Student: The target is PhoU, an accessory protein of the phosphate-specific transport system in Treponema.

Its sequence is: MRSKFDNQLKELNDALVFLGSECEDCLTYAMQALVTGQKEMIERAMECEKNTDVKKREIQAMCMRLLQQQQPVAGDLRVISAALRMIIDMERIGDQGSDIAEISNHIDFTKNEYNKLITQMADITIKMLNTAVSSFVRRDTELAATVEKMDDEVDELFLKEKNILVDMMGSGEKTDRKTAEQTLEVLMIAKYFERIGDHTVNIAHSVKTMLNDGKTA

The starting minibinder, 63 residues long, is: MSEEERQALEKQYEDYKDVFEEFKQDYNDLDDDEDNRKKKETVKQLQPIIKQYMINAKIKLSQ

Structure prediction before any mutation:
């Protein structure tokens, strides 16, 4: 009985790792769409987002079977609850990755300072997601805590990007409508990565809550 | 049942009660918006399941 539950829990862990990988790929393809302008990268990001939705539903069904068929002990119930909460944030990350990919049709995302900051935000948020999922699988509270520290860096990069874009618009140079629209789209991309960072912090919080197995006195 | 079995079952009940209160607090802490609506629905679906586990433990303790 317990060994069957442990096997099903391992399947749940593997499914969460797969879902995390699809979210990471979505963000990676979204950035490739921005950098290269290739519409195929947009399609790949959309496919990853669709796979994220499918895998989320599979994990939800796995959790419900465990709850209905196994009557888990409270510690395992916290694991199942964490998984059910994490997949909501991971679905949002996938959604936002596909939204970023769609914006690539509207901007010239080539060489200058604000594009470097967005690339840095993307790299950090992908690492945050991998770290958050790894902390769940490894049951590692200290690893989960590092996600919150990495989010501080994403928030700083977002503010820096916003200030660069505001300074560009406030420079006194004539700005046509198209340039203004592209500036707003770049700011939206930066905001999406800031929100993705928030979602990975939520995942890390779910892990930390799951691992707090002591009763409050 | 043995004293060890009774103590384990009492701990199981208390652990389920703790999780139940944790999930109630999670529900109450979420603002009403579209993203939180899905999380609220998930937490709300779990509440009656955990309550049933608590009841099952309580019934066994009454033996």
């Amino acid at each position: 009985m317990r060994s069957k539950f442990d096997n099903q829990l391992k399947e749940l862990n593997d499914a969460l790792v797969f879902l995390g990988s699809e979210c990471e790929d979505c963000l990676t393809y979204a950035m490739q769409a921005l950098v290269t302008g290739q519409k195929e990268m947009i399609e790949r990001a959309m496919e990853c987002e669709k796979n994220t939705d499918v895998k989320k539903r599979e994990i939800q069904a796995m959790c419900m079977r465990l709850l209905q068929q196994q009557q888990p002990v409270a510690g395992d119930l916290r694991v199942i609850s964490a998984a059910l909460r994490m997949i909501i944030d991971m679905e949002r990350i996938g959604d936002q990755g596909s939204d970023i990919a769609e914006i690539s049709n509207h901007i010239d995302f080539t060489k200058n300072e604000y594009n470097k900051l967005i690339t840095q935000m993307a790299d950090i948020t992908i690492k945050m997601l991998n770290t958050a999922v790894s902390s769940f699988v490894r049951r590692d509270t200290e690893l989960a805590a590092t996600v919150e520290k990495m989010d501080d860096e994403v928030d700083e990069l977002f503010l820096k990007e916003k200030n660069i874009l505001v300074d560009m618009m406030g420079s006194g140079e004539k700005t046509d409508r198209k340039t203004a629209e592209q500036t707003l789209e770049v700011l939206m991309i930066a905001k999406y990565f800031e929100r993705i960072g928030d979602h990975t912090v939520n995942i890390a919080h779910s892990v930390k809550t799951m691992l707090n197995d002591g009763k409050t006195a | 049942m043995s004293e060890e079995e009774r103590q384990a079952l009492e701990k199981q009940y208390e652990d389920y009660k703790d999780v139940f209160e944790e999930f109630k607090q999670d529900y109450n802490d979420l603002d009403d918006d579209e993203d939180n609506r899905k999380k609220k629905e998930t937490v709300k679906q779990l509440q009656p399941i955990i309550k049933q586990y608590m009841i099952n433990a309580k019934i066994k303790l009454s033996q």

Where does it sit?

Tutor: Its helices 1 and 2 lie against a mostly helical site on PhoU, with a loop at Q71, P72 and V73, nonpolar residues such as L67, A74 and L77, and charged ones such as K56, R78 and R85. The structures and binding effects are all informed guesses from a prediction model, not measurements.

Student: In binder helix 1, Y16 hydrogen-bonds to the backbone of target P72 and rests against V73 and L77. What does Y16T do?

Tutor: Predicted binding is reduced, and the mutant cannot be placed reliably. Threonine is probably too short to reach the loop.

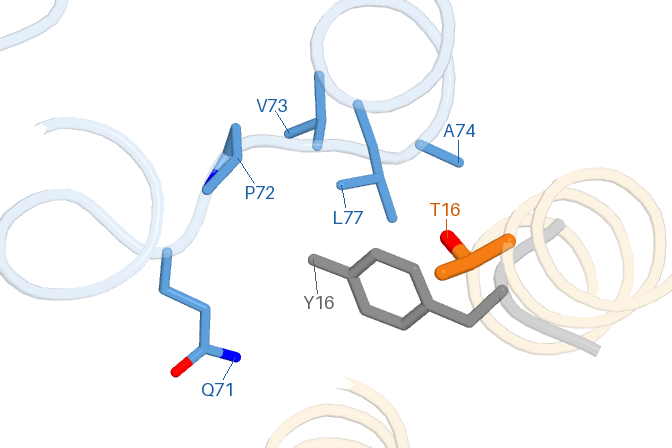
Y16T overlaid on the earlier pose near target P72, V73 and L77, with the old side chain gray, the new orange and target residues blue. These views use one predicted model apiece and draw its polar contacts as dashes; some don't hold up in repeat predictions, and the text doesn't count them.

Student: And E14Q, at a helix 1 position with no consistent target contact?

Tutor: Predicted binding is essentially unchanged, so the start remains the running best. Q14 finds no steady partner either, which may explain this, although binder V19 loses target L77 and binder N56 loses its bond to Q71.

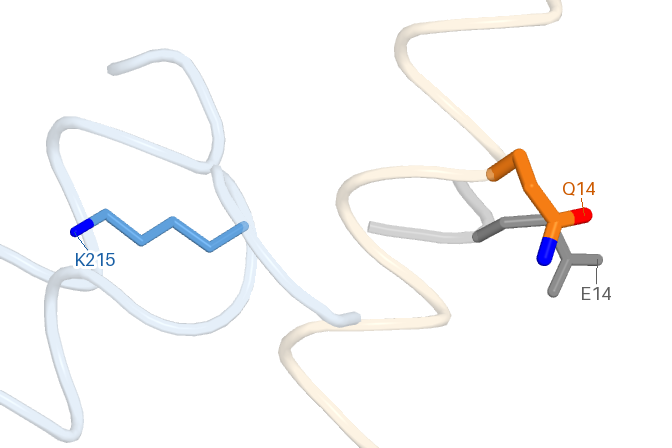
E14Q, shown with target K215.

Student: A57, in helix 2, also lacks a steady partner. What about A57T?

Tutor: It is predicted to bind much better and becomes the running best. T57 hydrogen-bonds to target Q71, so the added hydroxyl plausibly helps secure the loop.

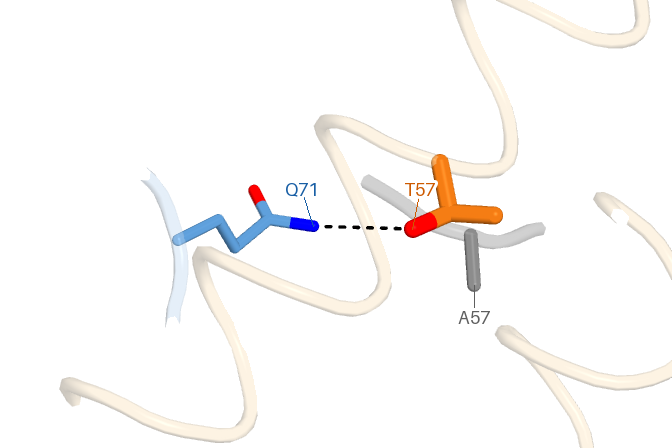
A57T beside target Q71.

Student: Binder Y16 now touches Q71, P72, V73 and L77, hydrogen-bonding to Q71 and the P72 backbone. How does Y16L fare?

Tutor: It is a far poorer predicted binder. L16 only grazes Q71, P72 and L77, and binder I49 and N56 lose contacts. Leucine seems to lack the reach and hydroxyl that suit this loop.

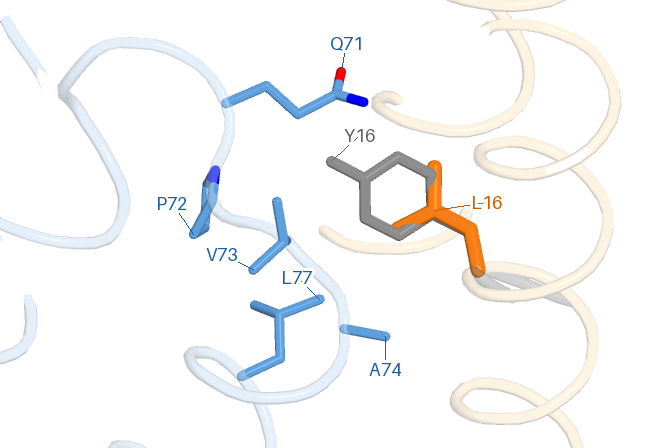
Y16L among target Q71, P72, V73 and L77.

Student: I50, in helix 2, just brushes target L77. What happens with I50T?

Tutor: Predicted binding is improved, and the substitution is kept alongside A57T. Both T50 and binder F23 now pack against L77, perhaps because the smaller side chain lets the helices settle closer.

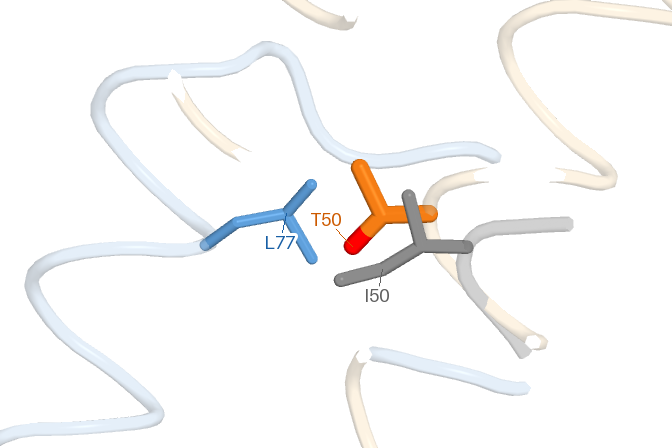
I50T beside target L77.

Student: What about D15M, where the helix 1 aspartate skims target A74?

Tutor: It is expected to reduce affinity sharply. M15 does pack against A74, so the contacts don't explain the loss.

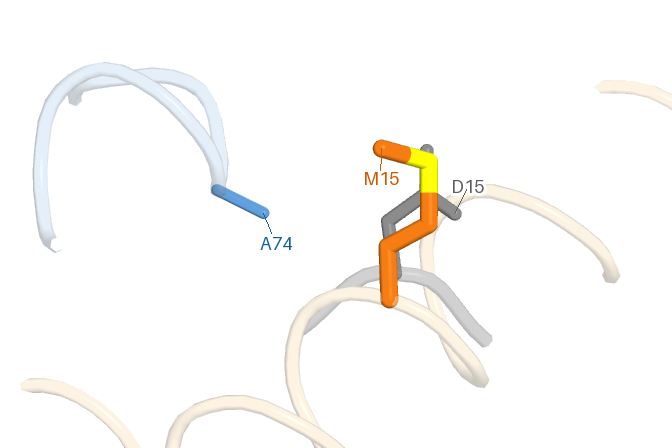
D15M beside target A74.

Student: K38, in helix 2, leans on target I88, near the similarly positive K56. And K38Y?

Tutor: This mutant is predicted to bind worse. Y38 keeps the I88 contact and removes the like-charge pairing, so the cause is unclear. A bulky ring may suit these charged surroundings poorly.

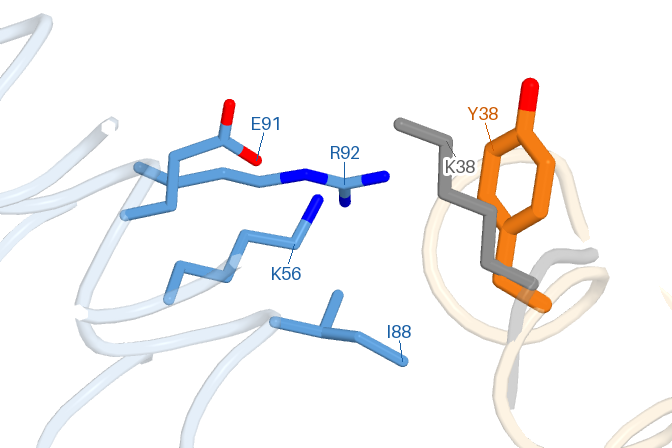
K38Y with target K56, I88, E91 and R92.

Student: Y53, in helix 2, hydrogen-bonds to the backbone of target L67 and lies against Q71, P72 and L77. What does Y53V do?

Tutor: It is predicted to weaken binding greatly, and no dependable pose emerges. Valine presumably cannot replace the ring's broad packing or its hydrogen bond.

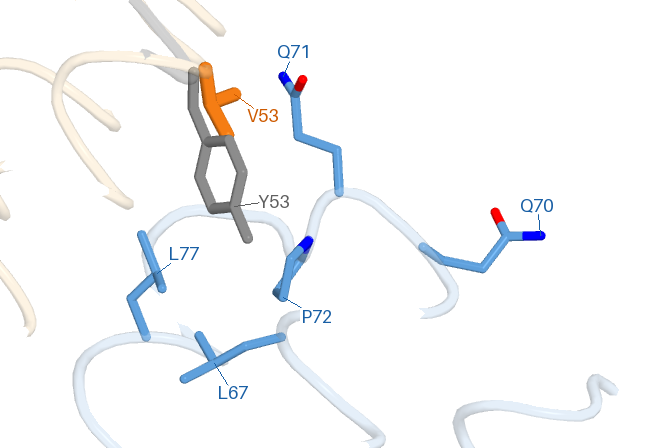
Y53V overlaid on the earlier pose, with target L67, Q71, P72 and L77.

Student: Binder E22 forms a salt bridge with R78, while binder K39 pairs with D89 and touches R85 and I88. How about E22M/K39R?

Tutor: Predicted binding is reduced. M22 touches target T209 instead of R78, R39 retains only the D89 bridge, and binder L46 loses L67. Giving up the R78 bridge may matter, but neither substitution is isolated.

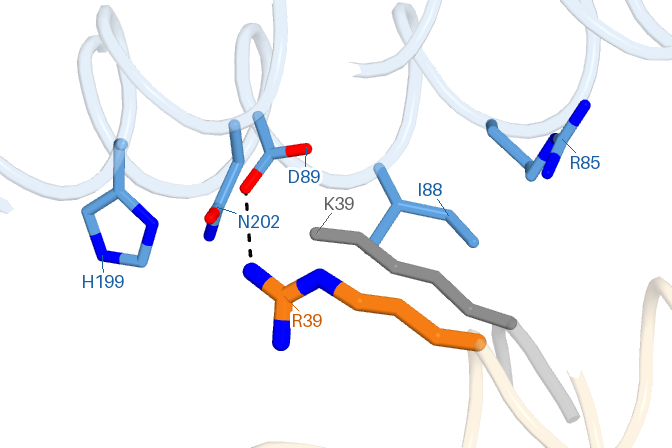
K39R with target R85, I88 and D89.

Student: V19, in helix 1, nestles against target A74, L77 and R78. What follows from V19K?

Tutor: It is predicted to bind much worse. K19 keeps L77 and R78 but loses A74, and the bonds from binder Y16 to Q71 and binder E22 to R78 disappear. A long, positive side chain probably fits badly beside R78.

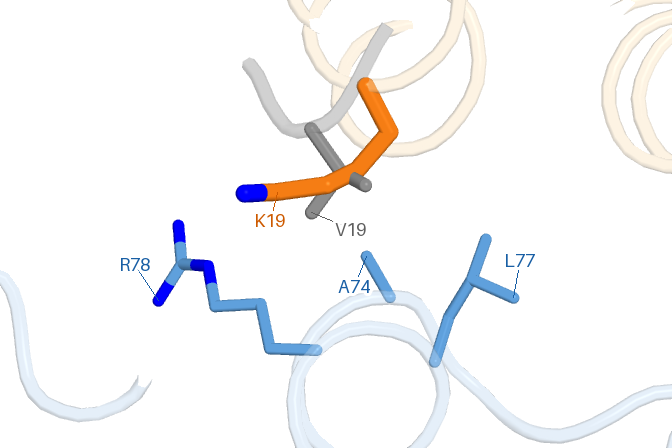
V19K against target A74, L77 and R78.

Student: Nearby, binder F23 touches L77 and S81. What if it changes along with that valine, in V19D/F23W?

Tutor: Predicted binding is greatly reduced. W23 keeps the same partners, D19 forms a salt bridge with R78, and some contacts appear elsewhere. However, binder E22 and D26 lose their bridges to R78 and R85, and Y16 its packing against P72. D19 may compete for R78, though tryptophan's bulk could also be responsible.

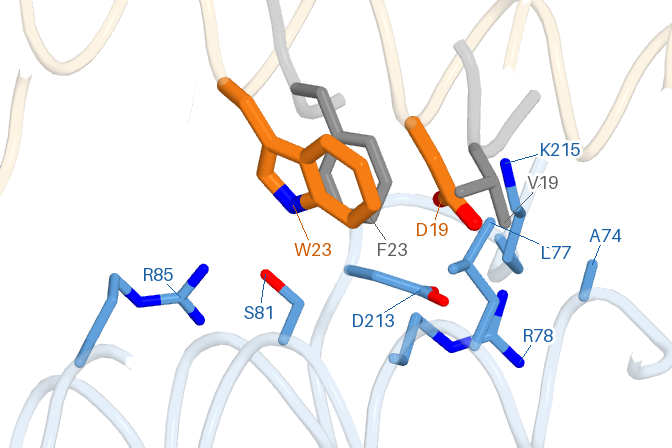
V19D/F23W with target L77, R78, S81 and R85.

Student: I49, in helix 2, sits against target L67. What about I49L?

Tutor: It is a poorer predicted binder. L49 still touches L67, so the contacts offer no explanation, though side-chain shape may matter.

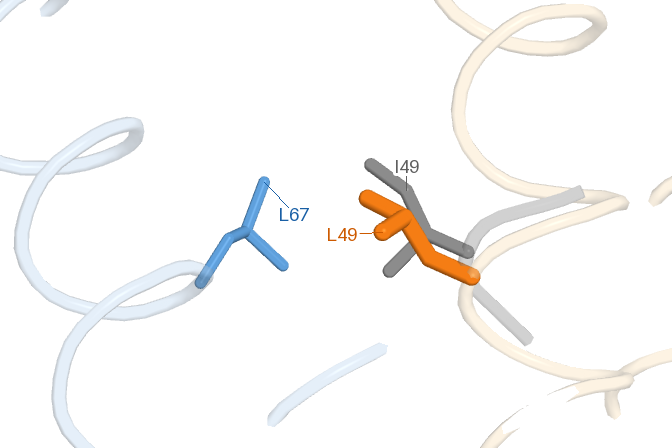
I49L beside target L67.

Student: D26, in helix 1, forms a salt bridge with target R85. And D26L?

Tutor: It is expected to reduce affinity greatly, and the binder's placement becomes uncertain. The likely cause is that leucine offers the arginine no opposite charge.

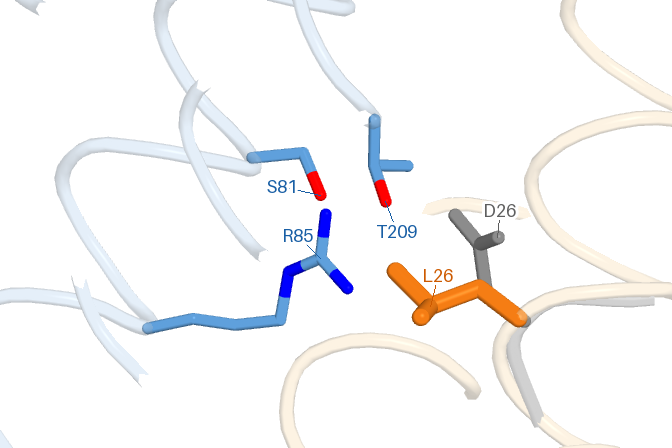
D26L overlaid on the earlier pose, with target S81, R85 and T209.

Student: Q12, in the same helix, makes glancing contact with target Q71. How does Q12R/D26L do?

Tutor: It is predicted to bind far worse than the running best, again without a reliable pose. D26L alone does the same, so Q12R apparently offers no rescue.

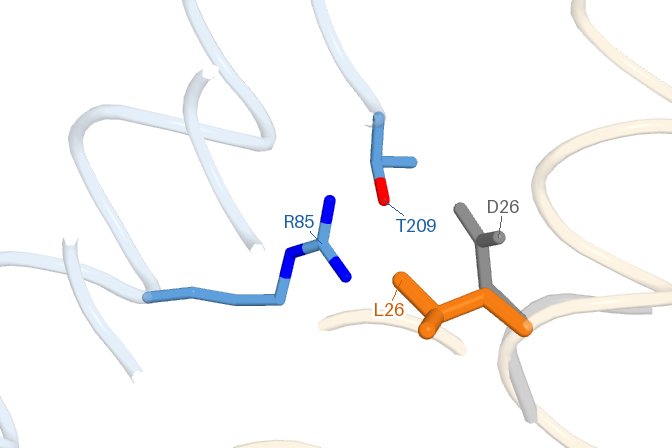
D26L from the double mutant, overlaid on the earlier pose near target R85 and T209.

Student: In the running best, Y16 hydrogen-bonds to Q71 and the P72 backbone and contacts P72, V73, A74 and L77. What does Y16F do?

Tutor: It is predicted to weaken binding severely, leaving no trustworthy pose. Phenylalanine lacks only the hydroxyl, which suggests that tyrosine's hydrogen bonding matters and a ring alone is insufficient.

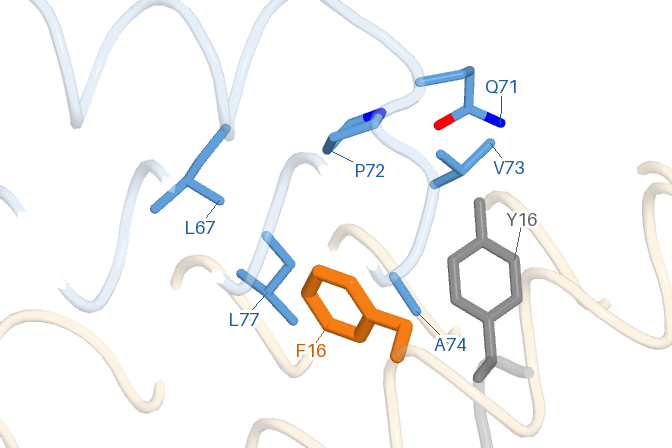
Y16F among target Q71, P72, V73, A74 and L77.

Student: Binder K38 touches I88 near K56, and K39 touches R85 and I88 while pairing with D89. What about K38E/K39E?

Tutor: It is expected to enhance affinity and becomes the running best. E38 forms a salt bridge with K56 and keeps I88, while E39 pairs with R85. Binder D26 gains packing against R85, and binder D35 a backbone hydrogen bond to R92. Matching the target's positive charges seemingly outweighs losing the D89 bridge and placing E38 near target E91, though neither substitution can be credited alone.

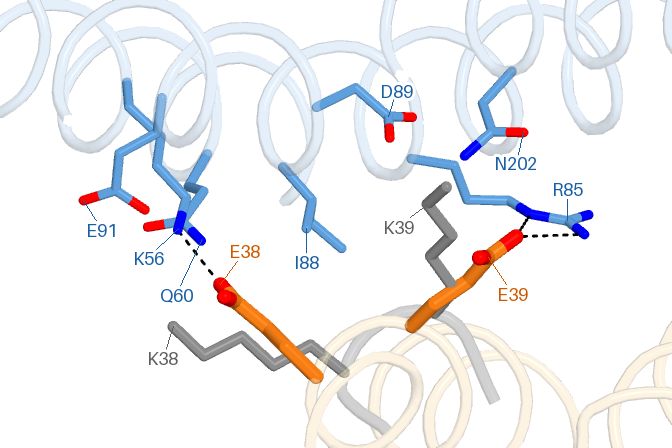
K38E/K39E with target K56, R85, I88, D89 and E91.

Student: Which design is best overall?

Tutor: A57T/I50T/K38E/K39E, which has a confidently modelled interface and is predicted to bind far better than the start.

Its sequence is: MSEEERQALEKQYEDYKDVFEEFKQDYNDLDDDEDNREEKETVKQLQPITKQYMINTKIKLSQ

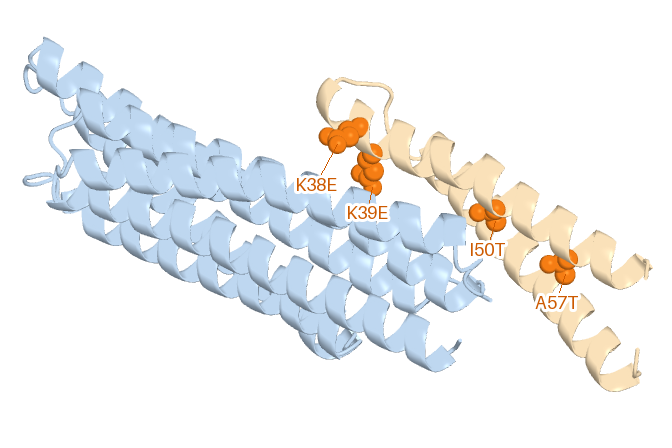
The whole final complex, with the target pale blue, the binder pale orange and side chains that differ from the start as orange spheres.

Student: So what does this target want from a binder?

Tutor: The predictions favor tyrosines at binder positions 16 and 53, packing around target P72 and L77 and hydrogen-bonding to the target backbone. Nearby, they favor a compact, nonpolar valine at 19, isoleucine over leucine at 49, and threonines at 50 and 57. The bond from T57 to Q71 is absent from the final model, so the reason for that gain remains uncertain.

Facing the target's basic residues, they favor acidic side chains: D26 for R85, E38 and E39 together for K56 and R85, and probably E22 for R78. They argue against shrinking either tyrosine, removing the Y16 hydroxyl, putting a charge at 19, or placing methionine at 15, leucine at 26 or tyrosine at 38.